# A nanobody against a PemK/MazF family toxin

The starting design is a 126-residue nanobody that sits against a helix near the C-terminus of its target, a PemK/MazF family toxin from a type II toxin-antitoxin system of Actinomycetes. All structures and outcomes described here are model predictions, not experimental results.

Target sequence: MTEIRPWQVWKVWFPYREDPTQGKYRRVIIKEVQSNDCVVIYVTSKIKKNWFPDFVLLKDWGDEGFECASAARCRRLLKIPKTALRDYQGELSPYDRLELQMRYQL

Starting nanobody: EVQLVESGGGLVQPGGSLRLSCAASGRIFSILSMAWYRQAPGKGRELVAGITSDGIRIYADSVKGRFTISRDNAKNTLYLQMNSLRPEDTAVYYCVAVVLQLSGGGLSSRRLSIYWGQGTLVTVSS

Backbone model:
Amino acid sequence: MTEIRPWQVWKVWFPYREDPTQGKYRRVIIKEVQSNDCVVIYVTSKIKKNWFPDFVLLKDWGDEGFECASAARCRRLLKIPKTALRDYQGELSPYDRLELQMRYQL
Amino acid sequence: EVQLVESGGGLVQPGGSLRLSCAASGRIFSILSMAWYRQAPGKGRELVAGITSDGIRIYADSVKGRFTISRDNAKNTLYLQMNSLRPEDTAVYYCVAVVLQLSGGGLSSRRLSIYWGQGTLVTVSS
Repeated sequence: MTEIRPWQVWKVWFPYREDPTQGKYRRVIIKEVQSNDCVVIYVTSKIKKNWFPDFVLLKDWGDEGFECASAARCRRLLKIPKTALRDYQGELSPYDRLELQMRYQL
Repeated sequence: EVQLVESGGGLVQPGGSLRLSCAASGRIFSILSMAWYRQAPGKGRELVAGITSDGIRIYADSVKGRFTISRDNAKNTLYLQMNSLRPEDTAVYYCVAVVLQLSGGGLSSRRLSIYWGQGTLVTVSS
């Protein structure tokens, strides 16, 4: 039994809009837990260019359940059903959590 | 309203030391977490050191072993002891805090807010 809590990293299934029988697994950061849904912070491994002003590079990604260097998109929050959460992967380090809170009031 | 005021910056030679202070004042119920960020000319702000709400001390790799963060809860003051200073430590240093503040007229009215100080300049140069 893993209770869903803020700052956890979970694997989530994202169906494609054009073909919902297909999709992609992505890791997300839990921001807020609601009755049937969670608000999550979008995460990307596409970090070669700092295109968006809302990027925070996750310093401790390797200890947080990410497979590669990743960044949080701090102004891209998504609301997803709890049933889309598949597997607990880990929790943000105190360092990365502090960065998100201090820079973007997350 | 809450205000953070930094002090203790200045000019120091390489290898020297400085102690920065950040005093918080205003309508504060509690201070949950505090940190120091710095910004060198032509660069973005970077986290230097922080204390989480549960008391975990965090340091950037570039300052580990040289800088020590501490806080005095009775005085609502955050400190940064900076030893073995290098020219690359030259920056404006900013204090930031996550504060649970009193809002509205009642004691049960509380909200979380983030406040930044205006910064204190540290110059490390011979």

Residues are numbered sequentially along each chain, not by an antibody scheme. The nanobody's framework supplies much of the interface. Its Tyr37 hydrogen-bonds to target Glu99 and rests on target Met102, its Arg45 makes a backbone hydrogen bond with target Arg103, and its Leu47 lies against target Tyr95, Leu98 and Glu99.

The loops complete the site. In CDR2, Ile56 meets target Pro94, while Ile58 covers target Pro94, Tyr95 and Leu98. In CDR3, Val96, Val98 and Ile114 gather around target Met102, with Ile114 also reaching target Gln105. Each round makes one edit to the running best, initially the starting design, and is judged against it.

## CDR1 and CDR2 beside the target helix

Round 1 makes the edit Ser33Thr in CDR1, where serine only grazes target Leu98 and Met102. Predicted affinity falls, and serine stays. The variant cannot be placed on the target with confidence, so contacts offer no explanation, though threonine's extra methyl group may be awkward to accommodate.

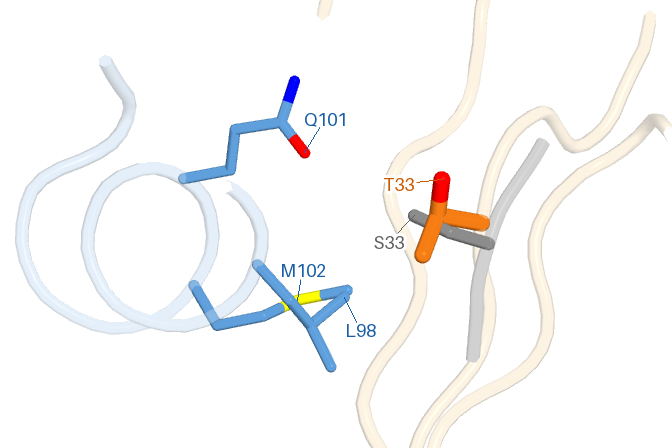
Ser33Thr is shown near target Leu98, Gln101 and Met102, with the old side chain in gray, the new one in orange and target residues in blue. In every panel, a dashed line is a polar contact in that particular model; only those that persist from model to model count as bonds in the text.

Round 2 tests Gly50Phe in CDR2, at a glycine in faint contact with target Leu98. The variant is predicted to bind far more weakly and is dropped. No reliable pose emerges. Plausibly, the ring demands space that the target helix needs.

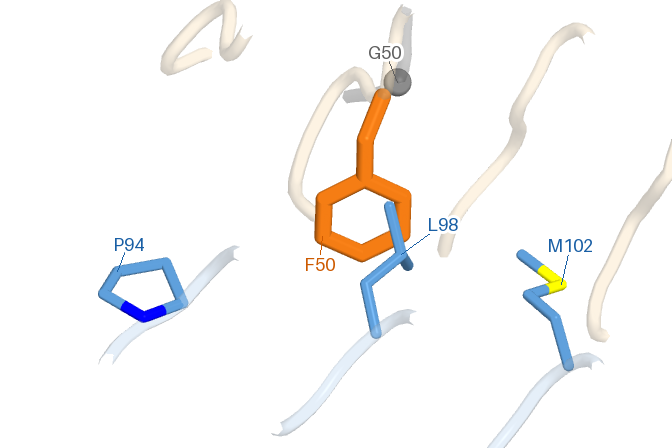
Gly50Phe is laid onto the earlier design's pose, with target Pro94, Leu98 and Met102.

## The surface around target Leu98 and Met102

Round 3 introduces Ile114Ala in CDR3, where isoleucine lies against target Met102 and Gln105. Predicted affinity rises, and this variant becomes the running best. Ala114 keeps the contact with Gln105 but gives up Met102, which now meets binder Ala35. Removing bulk may let the methionine settle more comfortably against the nanobody.

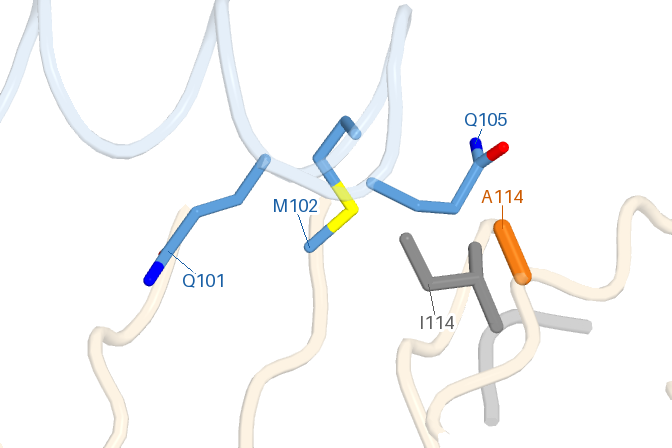
Ile114Ala appears beside target Gln101, Met102 and Gln105.

In round 4, Val96Tyr replaces a CDR3 valine that rests on target Met102. The edit is predicted to impair binding severely, so valine remains. The complex has no dependable arrangement to inspect, but a large phenol ring probably crowds a spot that suits a compact aliphatic group.

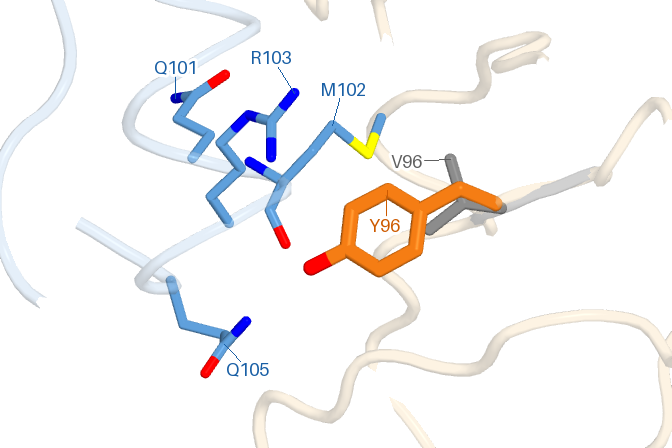
Val96Tyr is overlaid on the earlier pose, near target Gln101, Met102, Arg103 and Gln105.

Round 5 tries Met34Tyr in CDR1, where the binder's methionine just brushes target Met102. Predicted affinity is essentially unchanged, and the edit is not kept. Tyrosine makes only glancing contact with target Leu98 and Met102. This position usually points into a nanobody's core, which could explain its small influence on the interface.

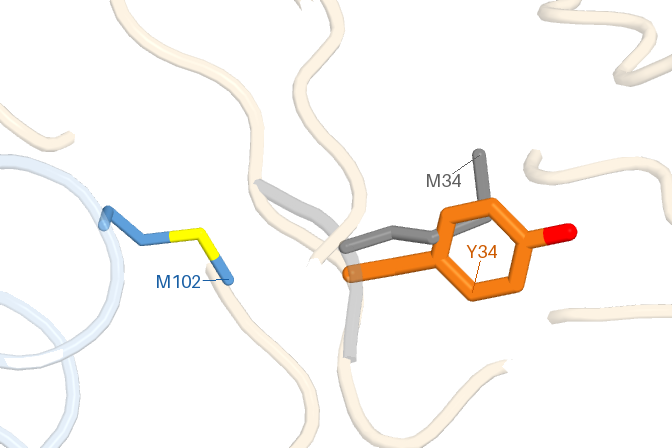
Met34Tyr is shown with target Met102.

Round 6 changes the neighbouring residue with Ala35Lys. In the running best, this alanine sits against target Met102. Predicted affinity falls sharply, and alanine is retained. The variant's placement is uncertain; a likely difficulty is fitting a long, charged side chain against a nonpolar one.

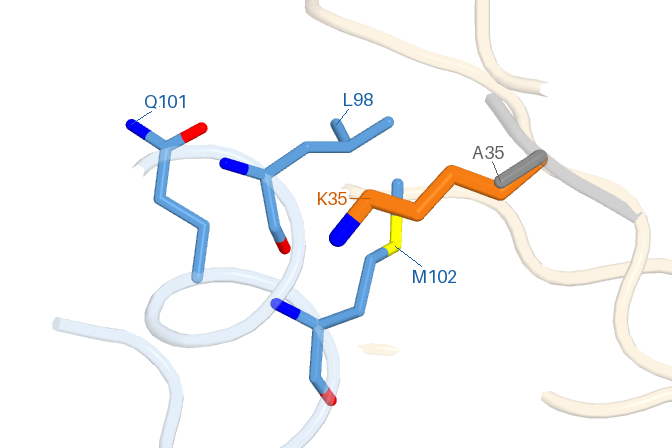
Ala35Lys is laid onto the earlier pose, beside target Leu98, Gln101 and Met102.

Round 7 applies Gly50Ala to the CDR2 glycine that skims target Leu98. This variant is predicted to bind much worse and is set aside. As with phenylalanine, no trustworthy pose results. Since even a methyl group is costly, the position may need glycine for close approach to the helix or for its backbone freedom. A residue with little contact can still be hard to replace.

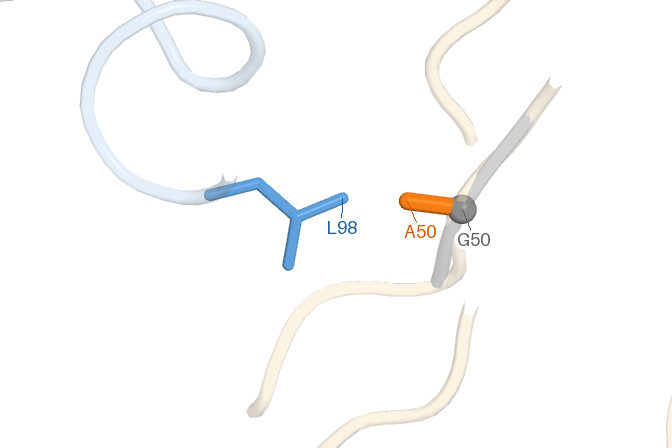
Gly50Ala is superimposed on the earlier pose, next to target Leu98.

## CDR3 and CDR1 near target Gln101 and Met102

Round 8 makes the edit Val98Leu in the binder's CDR3, at a valine touching target Met102. The variant is predicted to bind more tightly and becomes the running best, carrying Ala114 with it. Binder Leu98 spans target Gln101 and Met102. Elsewhere, binder Leu47 gains a backbone hydrogen bond with target Tyr95, while binder Ala35 eases away from Met102. Leucine's extra reach seems to cover more of the helix and may adjust how the whole nanobody sits.

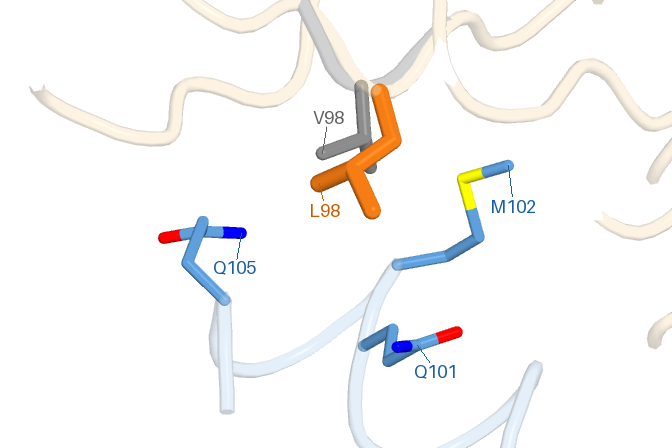
The binder's Val98Leu edit appears with target Gln101, Met102 and Gln105.

Round 9 tests Ala114Val, where the binder's alanine contacts target Gln105. Predicted affinity falls, so Ala114 stays. Valine touches both Gln105 and Met102 of the target, as isoleucine does in the starting design, and the hydrogen bond between binder Leu47 and target Tyr95 disappears. Both branched residues trail alanine, suggesting that bulk here adds local contact at the expense of the overall fit.

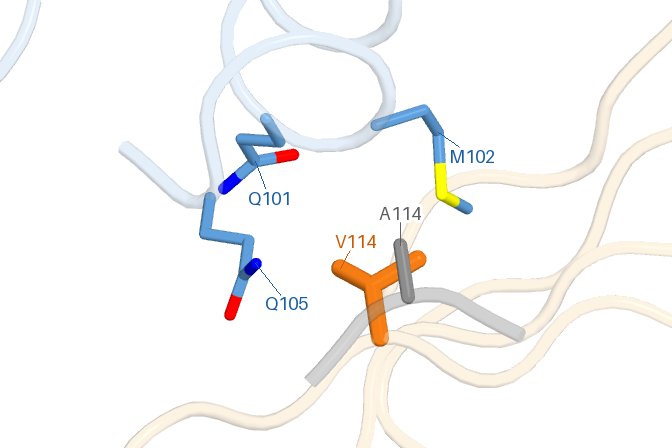
Ala114Val is drawn alongside target Gln101, Met102 and Gln105.

In round 10, Ala35Tyr replaces the CDR1 alanine, now only lightly touching target Leu98 and Met102. The edit is predicted to impair binding greatly and is discarded. No convincing pose is found. Tyrosine is uncharged yet fares like lysine, which points to size as the shared problem.

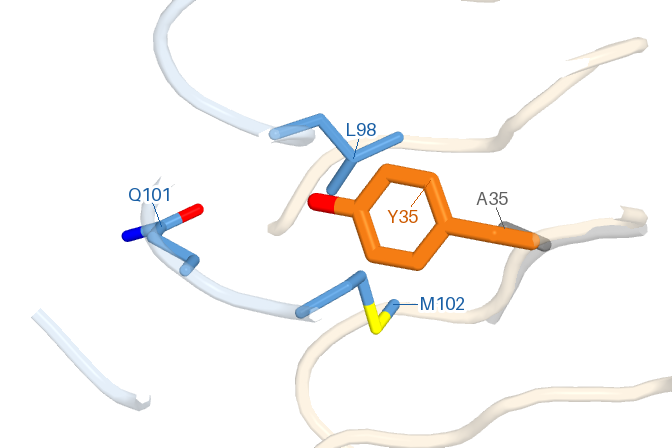
Ala35Tyr is overlaid on the earlier pose, with target Leu98, Gln101 and Met102.

Round 11 introduces Leu98His at the binder leucine that spans target Gln101 and Met102. Predicted affinity falls steeply, and leucine is kept. Histidine reaches the same residues, binder Asp54 gains a salt bridge with target Arg97, and binder Ala114 meets Met102, but binder Leu47 loses its hydrogen bond with target Tyr95. A rigid, polar ring probably suits the methionine less well than leucine does, and the added contacts do not appear to compensate.

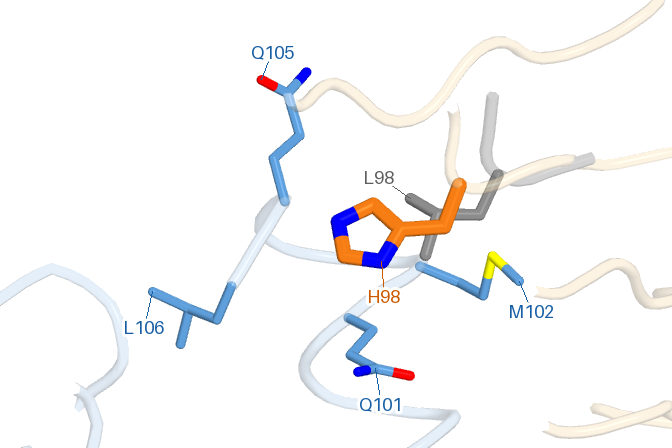
The binder's Leu98His edit is shown near target Gln101, Met102, Gln105 and Leu106.

## CDR2 at the start of the helix

Round 12 tries Ile58Arg, at the CDR2 isoleucine covering target Pro94, Tyr95 and Leu98. The variant is predicted to bind far worse, leaving the running best as it is. Its position on the target is unresolved. Arginine presumably disrupts a snug hydrophobic match by bringing length and charge to a largely nonpolar patch.

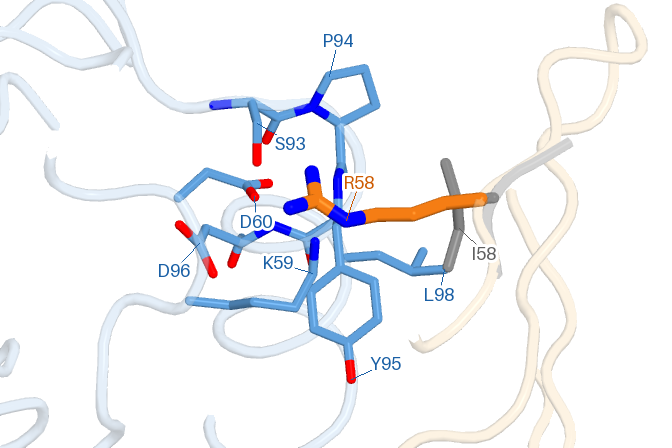
Ile58Arg is laid onto the earlier pose, among target residues including Lys59, Pro94, Tyr95 and Leu98.

## CDR1 and CDR3, at the helix and away from it

Round 13 applies Met34Trp to the CDR1 methionine, which has only marginal contact with target Met102. Predicted affinity holds about level, and Met34 stays. Tryptophan grazes target Leu98 and Met102, while binder Ala35 and Ala114 both close in on Met102. As with tyrosine, the side chain seems too peripheral to matter much.

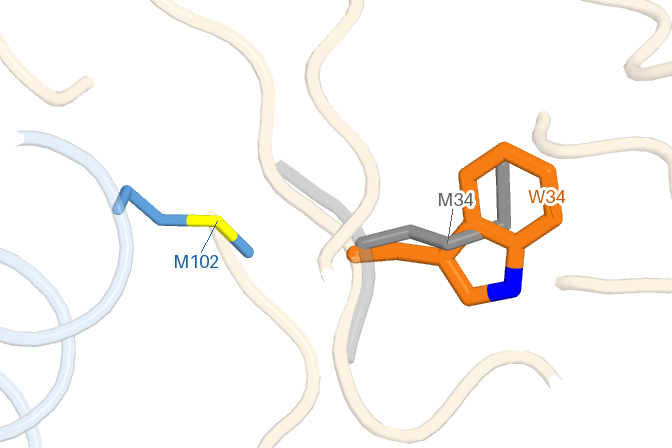
Met34Trp appears next to target Met102.

Round 14 tests Val96Trp, at the CDR3 valine lying against target Met102. The variant is predicted to bind much more weakly and is not carried forward. Tryptophan contacts target Leu98, Gln101 and Met102. Binder Thr52 and Trp116 now meet target Pro94 and Met102, respectively, and binder Asp54 forms a salt bridge with target Arg97. However, binder Arg45 and Leu47 lose their backbone hydrogen bonds to the target, and Leu47 leaves target Glu99. Taken with the tyrosine result, this suggests that a large ring displaces the helix from its seat on the framework.

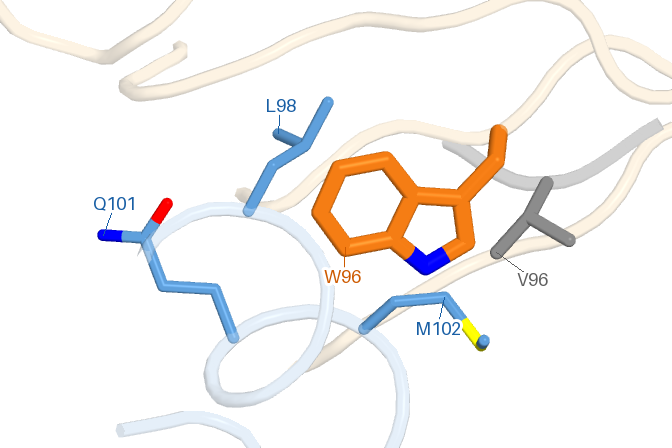
Val96Trp is drawn with target Leu98, Gln101 and Met102.

In round 15, Ala35Phe replaces the binder alanine that brushes target Leu98 and Met102. Predicted affinity falls a long way, and alanine remains. The variant has no well-defined pose. Phenylalanine is wholly nonpolar, so its resemblance in outcome to lysine and tyrosine strengthens the inference that room is limited here.

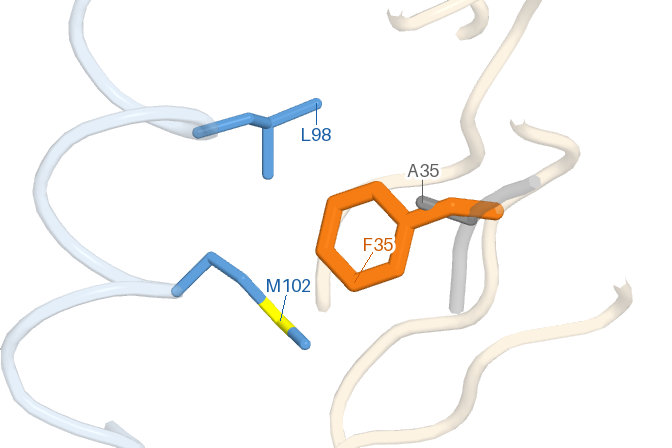
Ala35Phe is shown beside target Leu98 and Met102.

Round 16 makes the edit Ser108Tyr, at a CDR3 serine with no consistent contact with the target. The variant is predicted to bind about as well as the running best, which stays in place. Tyrosine finds no lasting partner either, probably because this stretch of the loop lies away from the interface.

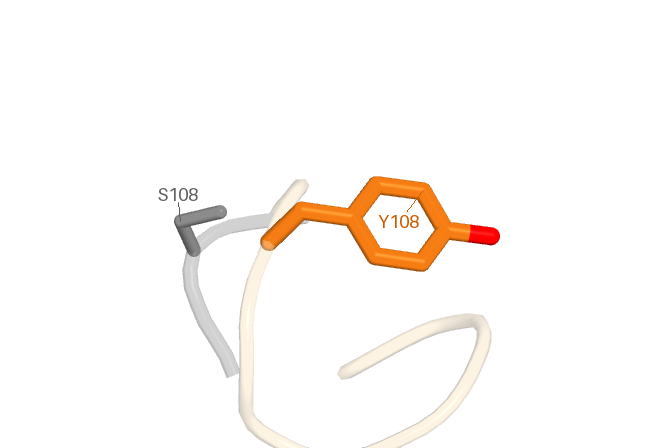
Ser108Tyr is shown with the old binder laid onto the new pose and no target residue close enough to draw.

Round 17 introduces Leu98Asn, where the binder's leucine rests on target Gln101 and Met102. The edit is predicted to impair binding and is not adopted. Asparagine keeps both contacts, but the hydrogen bond between binder Leu47 and target Tyr95 is lost. Because asparagine is roughly leucine-shaped, the result suggests, as histidine does, that nonpolar character matters at this position.

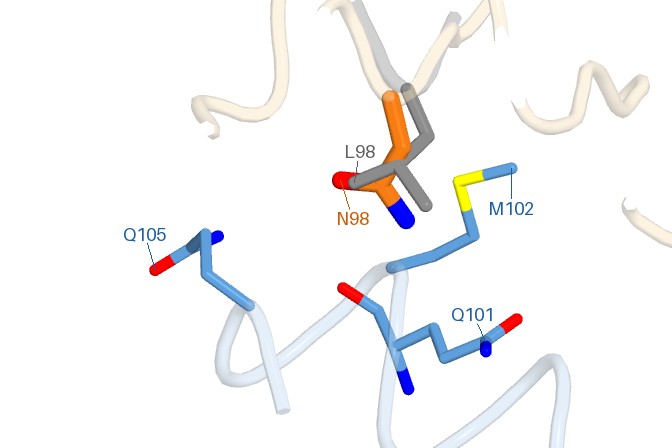
The binder's Leu98Asn edit appears near target Gln101, Met102 and Gln105.

## The whole interface

The overall best is the design from round 8, which combines Ile114Ala and Val98Leu. It is predicted to bind far better than the starting design, and its interface is modelled with moderate confidence. That model also shows a salt bridge between framework Asp61 and target Lys59, which cannot be assigned to either edit.

Final nanobody: EVQLVESGGGLVQPGGSLRLSCAASGRIFSILSMAWYRQAPGKGRELVAGITSDGIRIYADSVKGRFTISRDNAKNTLYLQMNSLRPEDTAVYYCVALVLQLSGGGLSSRRLSAYWGQGTLVTVSS

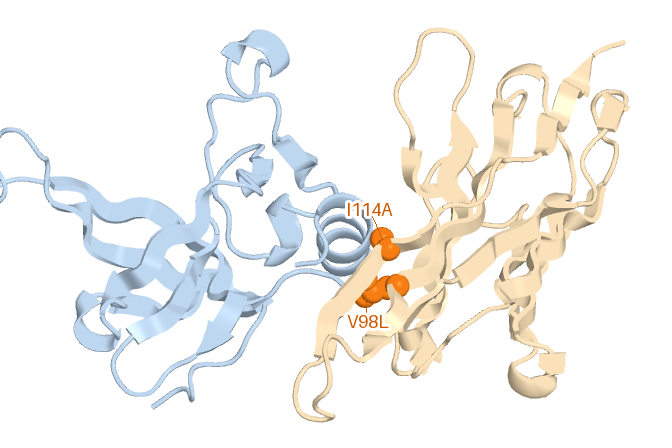
The final complex is shown with the target in pale blue, the binder in pale orange and the side chains that differ from the start as orange spheres.

For this target, the predictions favor a close-fitting, mostly nonpolar surface along the helix from Pro94 to Arg103. On the binder, Ile56 and Ile58 cover the start of that helix, while compact Val96 and the longer Leu98 meet target Met102. Framework Tyr37, Arg45, Leu47 and Asp61 add packing and polar bonds, although no round tests them directly. Small residues appear to make room for this fit: glycine at binder position 50, alanine at 35 and 114, and serine over threonine at 33.

The predictions argue against large side chains at binder positions 35 and 96, even a methyl group at 50, arginine at 58, polar residues at 98 and branched ones at 114. Aromatic residues at 34 and 108 are tolerated without benefit. Above all, they favor keeping the helix seated against the framework over adding contacts that disturb it.